The surface this nanobody covers is a stretch of β-strands and adjoining loops, where aromatic and aliphatic side chains lie close to charged ones. It belongs to immunity protein 8 of a polymorphic toxin system from Roseibium. All structures and binding effects described here are computed, and none has been measured.

Target sequence: MTGKLYVVRWEFSYAGNGFQPIFDIREIPPADDLTMLARLTINDTGKFYGDDFGITILCGRDRYNVRQSGKQKASWKFIKCERFDPDEVEAQILALVDRCASDRFEQWMDCLRKHFNWEYEGMKPAPY

Starting nanobody: QVQLVESGGGLVQAGDSLTLSCAASGRDLDDYQVGWFRQHPGKEREFVASIWWDVGATYYADSVKGRFTISRDDVKNMVYLQMNSLKPEDTAVYYCAALRSFFRPFSPENIDYWGQGTQVTVSS

Here is the predicted structure of the unmutated complex.
């Protein structure tokens, strides 16, 4: 039986409003060009706890703000859009999360870390 | 540890241009967002501009977009804020700031390192 993943908290921010947090993607003004940070709390229980995962949404001309890396340090994760559409962005995020569903913690955690920036990426595990 | 030192502030007339500089030392900045905040008298610090060091992407508050340009020099570990078409409402103490995170917003509560600040005064 395949487990299910839940996004239990959505947080968005963008530079135009000074990175003030927005919790409903539909409150973000329509724009042809947009760069937006999404921070998601994801778990397999649906309860309000868990690790945060980030992804950057690049819409319109902002898709070209990211230089190509010749250094092989491309750790940033992106969704690229022709224009900002909140329904489509939400659907793409949920599709990525649903692709990672597994009834084993390590499996869905490893999958999420492939598609998102995990808040503890690169940190050493605590003894407990 | 990252150390940040601002320079280039001063008194200018409305419509003038001014360039702020921030020297960063102590670490490789590849994992950092670096940028500028400003603090108007009696108010909290507000975001002005940022650059994602490794990828070079730049971001601006709506109030300065089109007038201000942030840039960096990888070799010298310098961050610049070119301020054009200055207005009296741009009068503030400007702070260089650095945040080591790819997904946390570049906001005052998240900033890891602050500079000392440099005063910019724009007279009518």
């Amino acid at each position: 039986m395949t487990g299910k993943l839940y996004v239990v908290r959505w947080e968005f921010s963008y530079a135009g409003n000074g990175f003030q947090p927005i919790f409903d993607i539909r409150e973000i003004p329509p724009a042809d060009d947009l760069t937006m940070l999404a921070r998601l709390t994801i778990n397999d229980t649906g309860k309000f706890y868990g690790d945060d995962f980030g992804i950057t949404i690049l819409c319109g001309r902002d898709r070209y703000n990211v230089r190509q890396s010749g250094k092989q340090k491309a750790s940033w994760k992106f969704i690229k859009c022709e224009r900002f559409d909140p329904d489509e962005v939400e659907a793409q995020i949920l599709a990525l999360v649903d692709r990672c569903a597994s009834d084993r913690f390590e499996q869905w955690m490893d999958c999420l870390r492939k598609h998102f920036n995990w808040e503890y990426e690169g940190m050493k595990p605590a003894p407990y | 540890q990252v150390q940040l030192v601002e320079s280039g502030g001063g008194l200018v007339q409305a419509g003038d241009s001014l360039t702020l500089s921030c020297a960063a030392s102590g670490r490789d900045l590849d994992d950092y967002q670096v940028g500028w905040f400003r603090q108007h008298p009696g108010k909290e610090r507000e975001f002005v501009a940022s650059i994602w060091w490794d990828v070079g992407a730049t971001y601006y508050a709506d109030s300065v977009k089109g007038r201000f340009t942030i840039s960096r020099d990888d070799v010298k570990n310098m961050v610049y804020l070119q301020m054009n078409s200055l207005k009296p409402e741009d009068t503030a103490v400007y702070y260089c700031a650095a945040l080591r995170s790819f997904f946390r917003p570049f906001s005052p509560e998240n900033i890891d390192y602050w500079g000392q600040g440099t005063q910019v005064t724009v007279s009518s």

Numbering is sequential along each chain rather than by an antibody scheme. Every mutation is made in the binder, on the best design so far, called the working design. At the outset, that design has no reliable pose on the target.

W53D/F103K/R104E puts charges in place of aromatics in CDR2 and CDR3 and reverses a CDR3 charge. The old residues have no assignable contacts. In this variant, the predicted interaction with the target is weakened. The pose remains uncertain, so contacts cannot explain why.

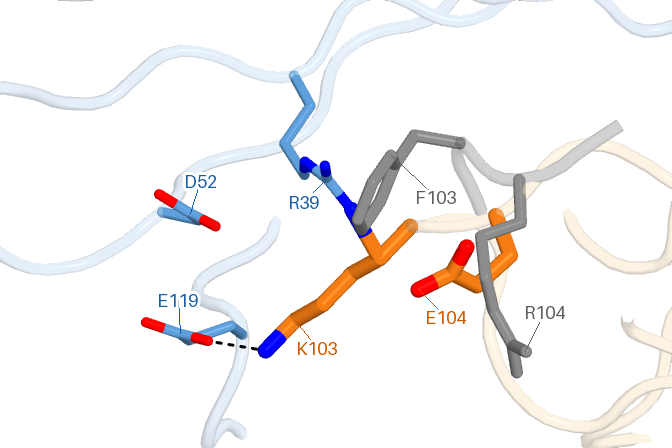
F103K and R104E near target Arg39, Asp52 and Glu119, with old side chains in gray, new ones in orange and target residues in blue. In every panel, a dashed line is a polar contact in that particular model; the description keeps to bonds found in a majority of the models.

A57I/P105K enlarges a CDR2 alanine and replaces a CDR3 proline with lysine, again without known contacts. With these mutations, the modelled binder appears to bind less tightly. No dependable pose emerges to suggest a reason, and the starting design stays.

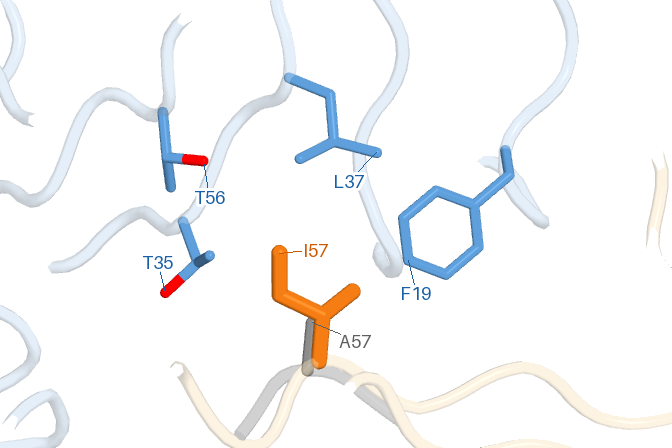
A57I near target Phe19, Thr35, Leu37 and Thr56.

Y59F/F103Y removes a hydroxyl in CDR2 and adds one in CDR3, on rings with no established partners. This variant is predicted to bind far more strongly and becomes the working design. A definite pose appears, with binder Phe59 against target Ala15 and Thr35, and binder Tyr103 against target Asn117. A plain phenyl ring may suit the small, largely nonpolar patch at Ala15, but either mutation could be responsible.

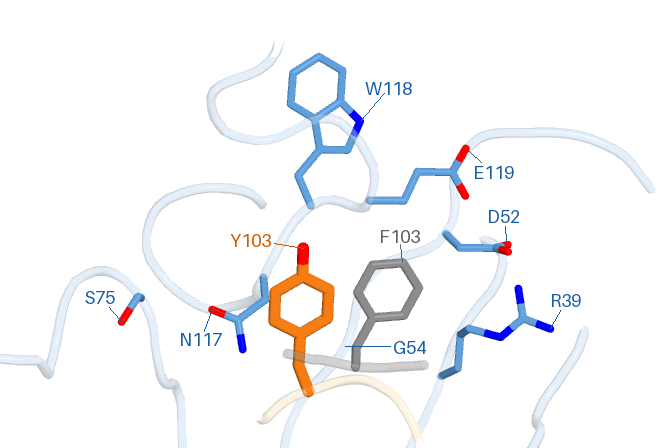
F103Y near target Arg39, Asp52, Asn117 and Glu119.

D54T/F59W changes two CDR2 residues: Asp54, which grazes target Gln68 and Ser69, and Phe59, which rests on target Ala15 and Thr35. The pair is expected to render the binder far less potent at binding and is dropped. The pose becomes uncertain. Tryptophan may be too bulky here, though the loss of the aspartate could also matter.

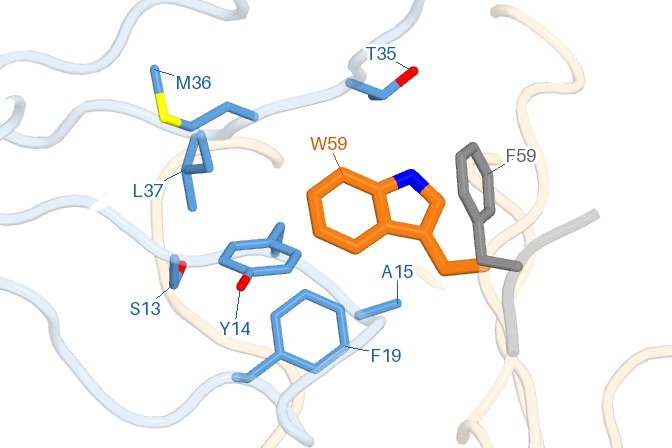
F59W near target Ala15, Phe19, Thr35 and Leu37.

D30Y/D54E replaces CDR1 Asp30, which has no steady partner, and lengthens Asp54 beside target Gln68 and Ser69. Computed binding comes out weaker than for the working design. Binder Tyr30 brushes target Ala74, while binder Glu54 and Gln33 meet target Ser75 and Trp76, respectively. However, framework Asp62 loses its backbone hydrogen bond to target Gly16, which may outweigh those gains.

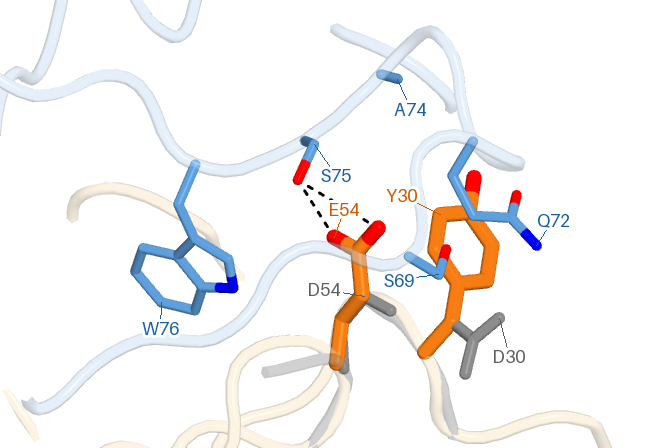
D54E and D30Y near target Ser69, Ala74, Ser75 and Trp76.

W52G/F102V/F106L removes three aromatic side chains. Trp52 in CDR2 lies against target Thr35, Asn65 and Trp76. In CDR3, Phe102 skims target Leu37, Gln72 and Trp76, and Phe106 sits on target Phe19. In predicted binding, this variant is severely impaired. All three replacements make only glancing contacts, and the pose shifts. Binder Phe59 gains target Phe19 and binder Lys65 forms a salt bridge with target Asp62, but the framework loses contacts with target Gly16 and Gly18. The smaller residues probably leave too much space unfilled.

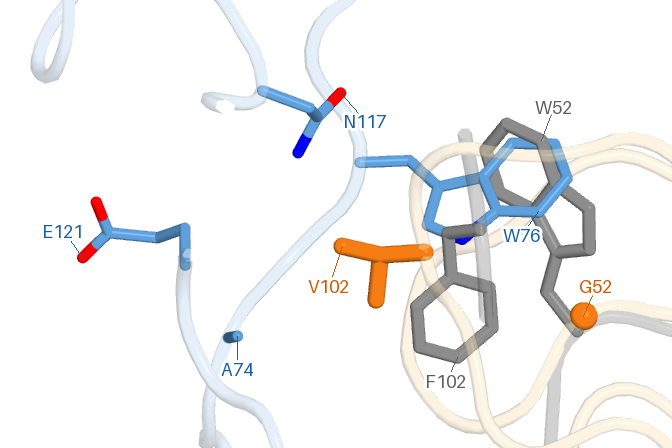
F102V and W52G near target Ala74, Trp76, Asn117 and Glu121.

V55R/S107K introduces positive charges at CDR2 Val55, which contacts target Val66, and CDR3 Ser107, which just reaches target Phe19. In this variant, the modelled interaction is greatly weakened, and no reliable pose remains. Trading a nonpolar valine contact for a long, charged side chain is a plausible cause, though the lysine may contribute.

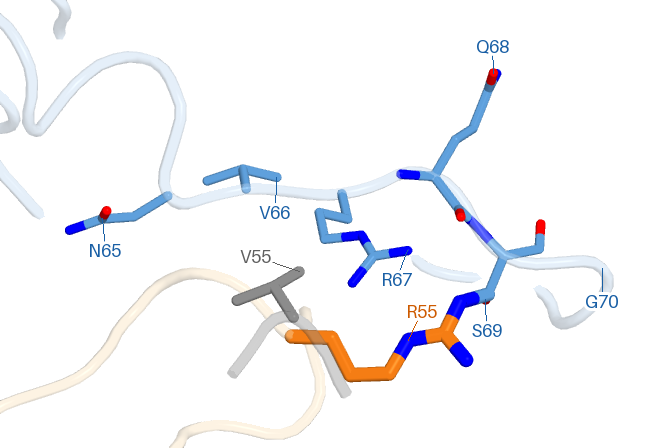
V55R near target Asn65, Val66 and Arg67.

D30S/F59A shortens both the unpartnered Asp30 and Phe59, the ring over target Ala15 and Thr35. With this pair, the binder is predicted to bind far less tightly. Its placement becomes uncertain, perhaps because alanine cannot cover the surface that the ring does.

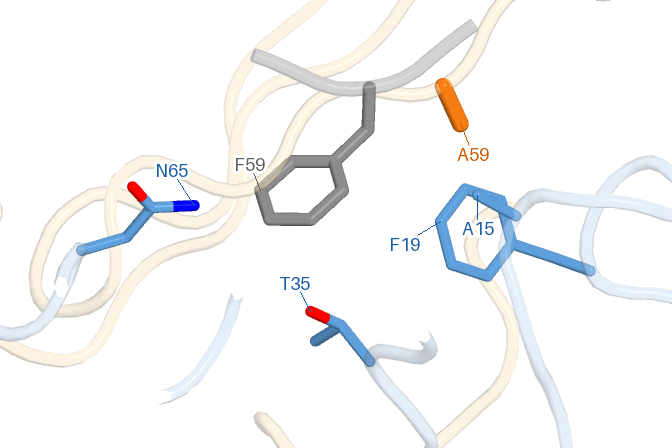
F59A near target Ala15, Phe19, Thr35 and Asn65.

D30N/F59Y/F106L neutralizes Asp30, restores the hydroxyl to the ring on target Ala15 and Thr35, and puts leucine in place of the ring on target Phe19. In the prediction, this variant seems to bind much less strongly than the working design. It has no settled pose. Burying a hydroxyl and losing an aromatic contact could each be costly, and the two cannot be separated.

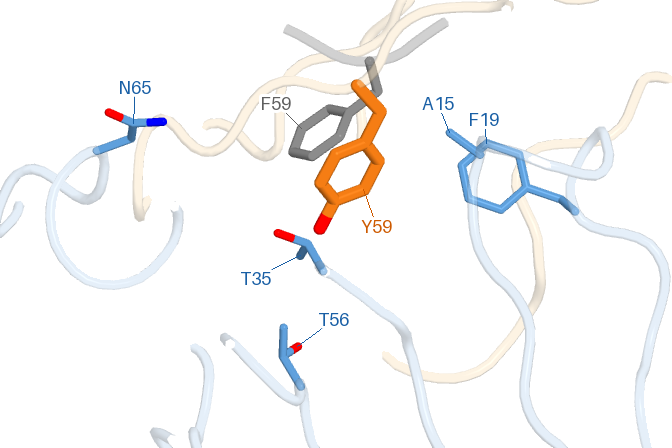
F59Y near target Ala15, Phe19, Thr35 and Thr56.

V55I/A57L/S107R enlarges Val55 and Ala57 in CDR2, which touch target Val66 and Asn65, respectively, and Ser107 at the edge of target Phe19. These mutations are expected to make the binder more potent at binding, and they join Y59F/F103Y in the working design. Binder Ile55 now spans target Val66, Trp76 and Phe78, while Leu57 stays on target Asn65. Binder Arg107 lies along target Phe19, hydrogen-bonds to its backbone and forms a salt bridge with target Glu11, despite the like charge of target Arg39 nearby. Binder Phe59 and Phe102 also gain target Phe19 and Ala74, respectively. Fuller nonpolar packing and the new polar bonds probably both help.

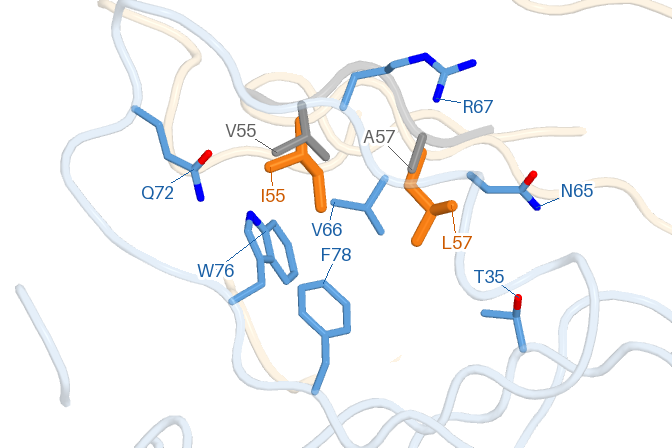
V55I and A57L near target Asn65, Val66, Trp76 and Phe78.

W52Y/R100V alters Trp52, now seated on target Leu37, Thr56, Trp76 and Phe78, and CDR3 Arg100, which grazes target Gly122 and Met123. Binding-wise, the variant is predicted to be impaired and is set aside. Binder Tyr52 keeps only target Trp76, and Val100 has no lasting contact. The smaller ring likely covers this hydrophobic patch less completely.

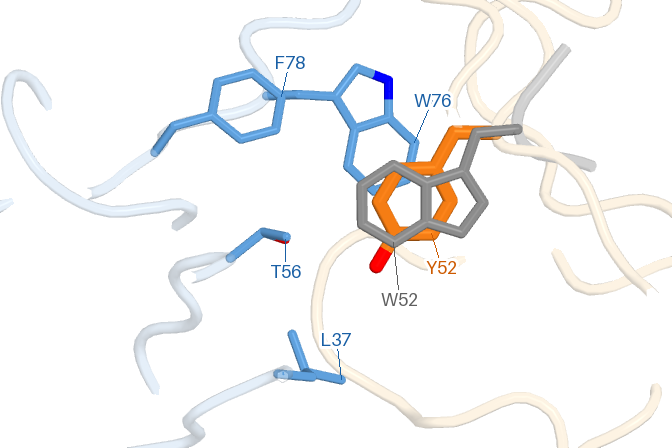
W52Y near target Leu37, Thr56, Trp76 and Phe78.

D54E/P105S/F106E lengthens Asp54, loosely placed along the target loop from Ser69 to Trp76, and puts polar residues at Pro105 and Phe106, both on target Phe19. In this variant, the computed interaction is greatly weakened. Binder Glu54 meets target Ala74 and hydrogen-bonds to target Trp76, but Ser105 only skims the target and Glu106 presses a charge against target Phe19. Binder Arg107 loses its salt bridge and hydrogen bond, and Phe102 leaves target Ala74. The target's Phe19 ring probably needs nonpolar surroundings.

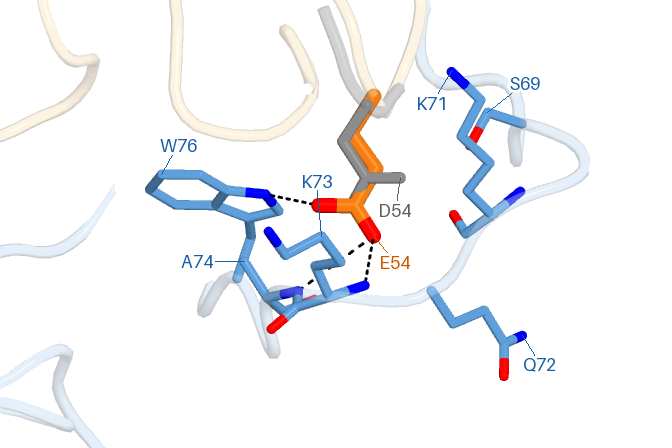
D54E near target Ser69, Lys71, Ala74 and Trp76.

Y103V/R104Y changes adjacent CDR3 residues: Tyr103, now against target Arg39, Asp52 and Glu119, and Arg104, which scarcely reaches target Leu37. With this pair, the modelled binder appears to bind more tightly, and both mutations are carried forward. Binder Val103 keeps the old partners and adds target Phe53, Gly54 and Asn117. Binder Tyr104 lies against the same charged trio and hydrogen-bonds to both acids. Shifting the tyrosine along by one position may place its hydroxyl better while valine fills the adjacent space.

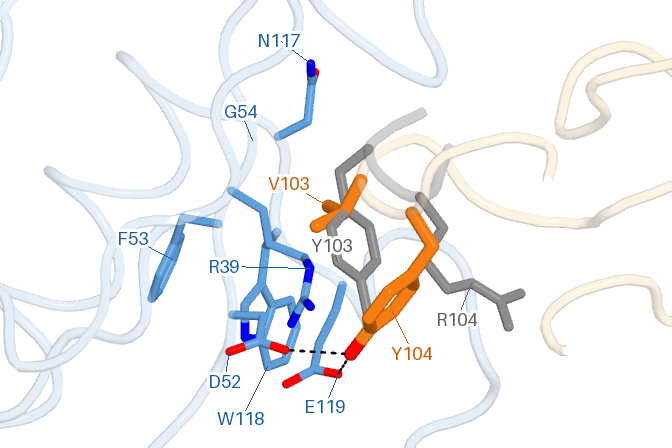
Y103V and R104Y near target Arg39, Asp52, Asn117 and Glu119.

D54E/F59I/R107K changes Asp54, still in light contact with the target loop; Phe59, on target Ala15, Phe19, Thr35 and Leu37; and Arg107, bonded to the backbone of target Phe19. Predicted binding comes out far weaker than for the working design. Binder Glu54 stays peripheral, Ile59 retains only target Thr35, and Lys107 touches target Phe19 without the hydrogen bond. Framework contacts with target Gly16 and Gly18 also disappear. These conservative exchanges seem to loosen the hold on the whole Phe19 loop.

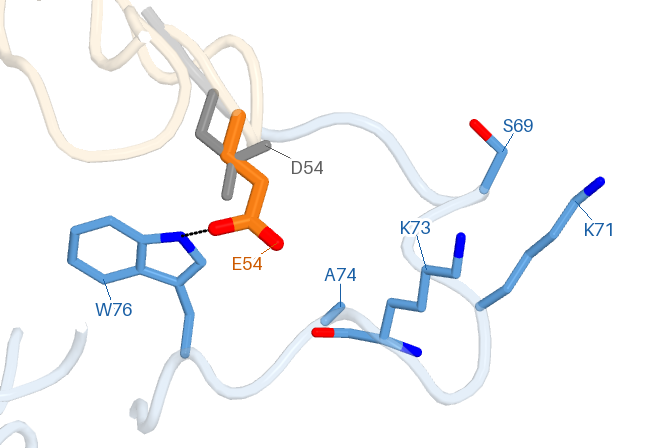
D54E near target Lys71, Lys73, Ala74 and Trp76.

I55F/F59Y/F102Y enlarges Ile55, which touches target Val66, Trp76 and Phe78 and shares a backbone hydrogen bond with target Arg67. It also adds hydroxyls to Phe59, on the patch just described, and Phe102, on target Ala74, Trp76, Asn117 and Glu121. This variant is predicted to bind less strongly than the working design. Binder Phe55 moves to target Gln72, Lys73 and Trp76 and loses the backbone bond. Binder Tyr59 gives up target Leu37, and Tyr102 gives up target Ala74 and Glu121. The larger side chains are accommodated but apparently fit less well.

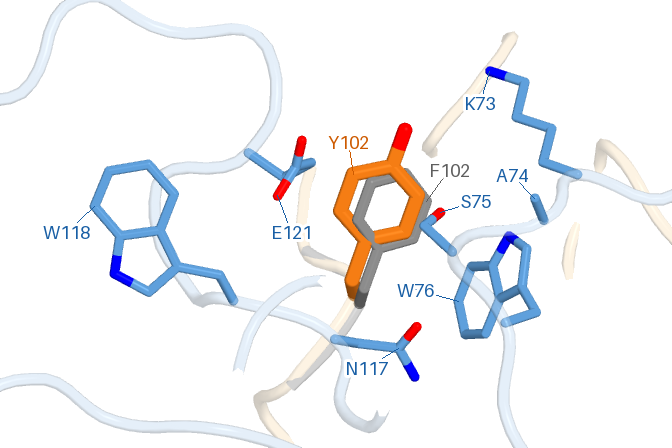
F102Y near target Ala74, Trp76, Asn117 and Glu121.

The best design overall carries V55I/A57L/Y59F/F103V/R104Y/S107R. Its interface is modelled with confidence, and its predicted binding is far better than that of the starting nanobody.

Final sequence: QVQLVESGGGLVQAGDSLTLSCAASGRDLDDYQVGWFRQHPGKEREFVASIWWDIGLTFYADSVKGRFTISRDDVKNMVYLQMNSLKPEDTAVYYCAALRSFVYPFRPENIDYWGQGTQVTVSS

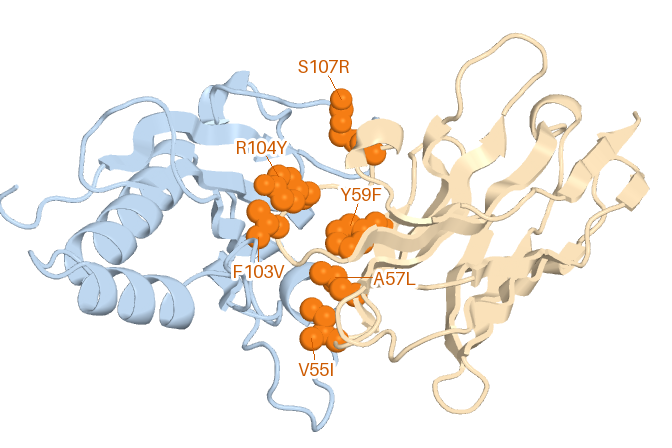
The final complex, with the target in pale blue, the binder in pale orange and side chains that differ from the start as orange spheres.

The predictions favor a binder that engages three areas, although mutations always come in groups, so individual preferences are inferred. Around target Phe19, they favor nonpolar rings at binder Phe47, Phe59, Pro105 and Phe106, with Arg107 and framework Asp62 hydrogen-bonding to the target loop's backbone. Around target Trp76, they favor the broad aromatics of binder Trp52 and Phe102, with branched aliphatic Ile55 and Leu57 extending to target Val66 and Asn65. At the charged patch of target Arg39, Asp52 and Glu119, they favor a compact binder Val103 beside a hydrogen-bonding Tyr104. Binder Asp30 adds a salt bridge to target Lys71 in the final model.

The predictions argue against shrinking binder Trp52, replacing Phe59, putting a charged or aromatic residue at binder position 55, placing polar residues at 105 and 106, or using lysine at 107. Every variant that replaces binder Asp54 also fares worse, though its light contacts do not explain this and the accompanying mutations may be the cause.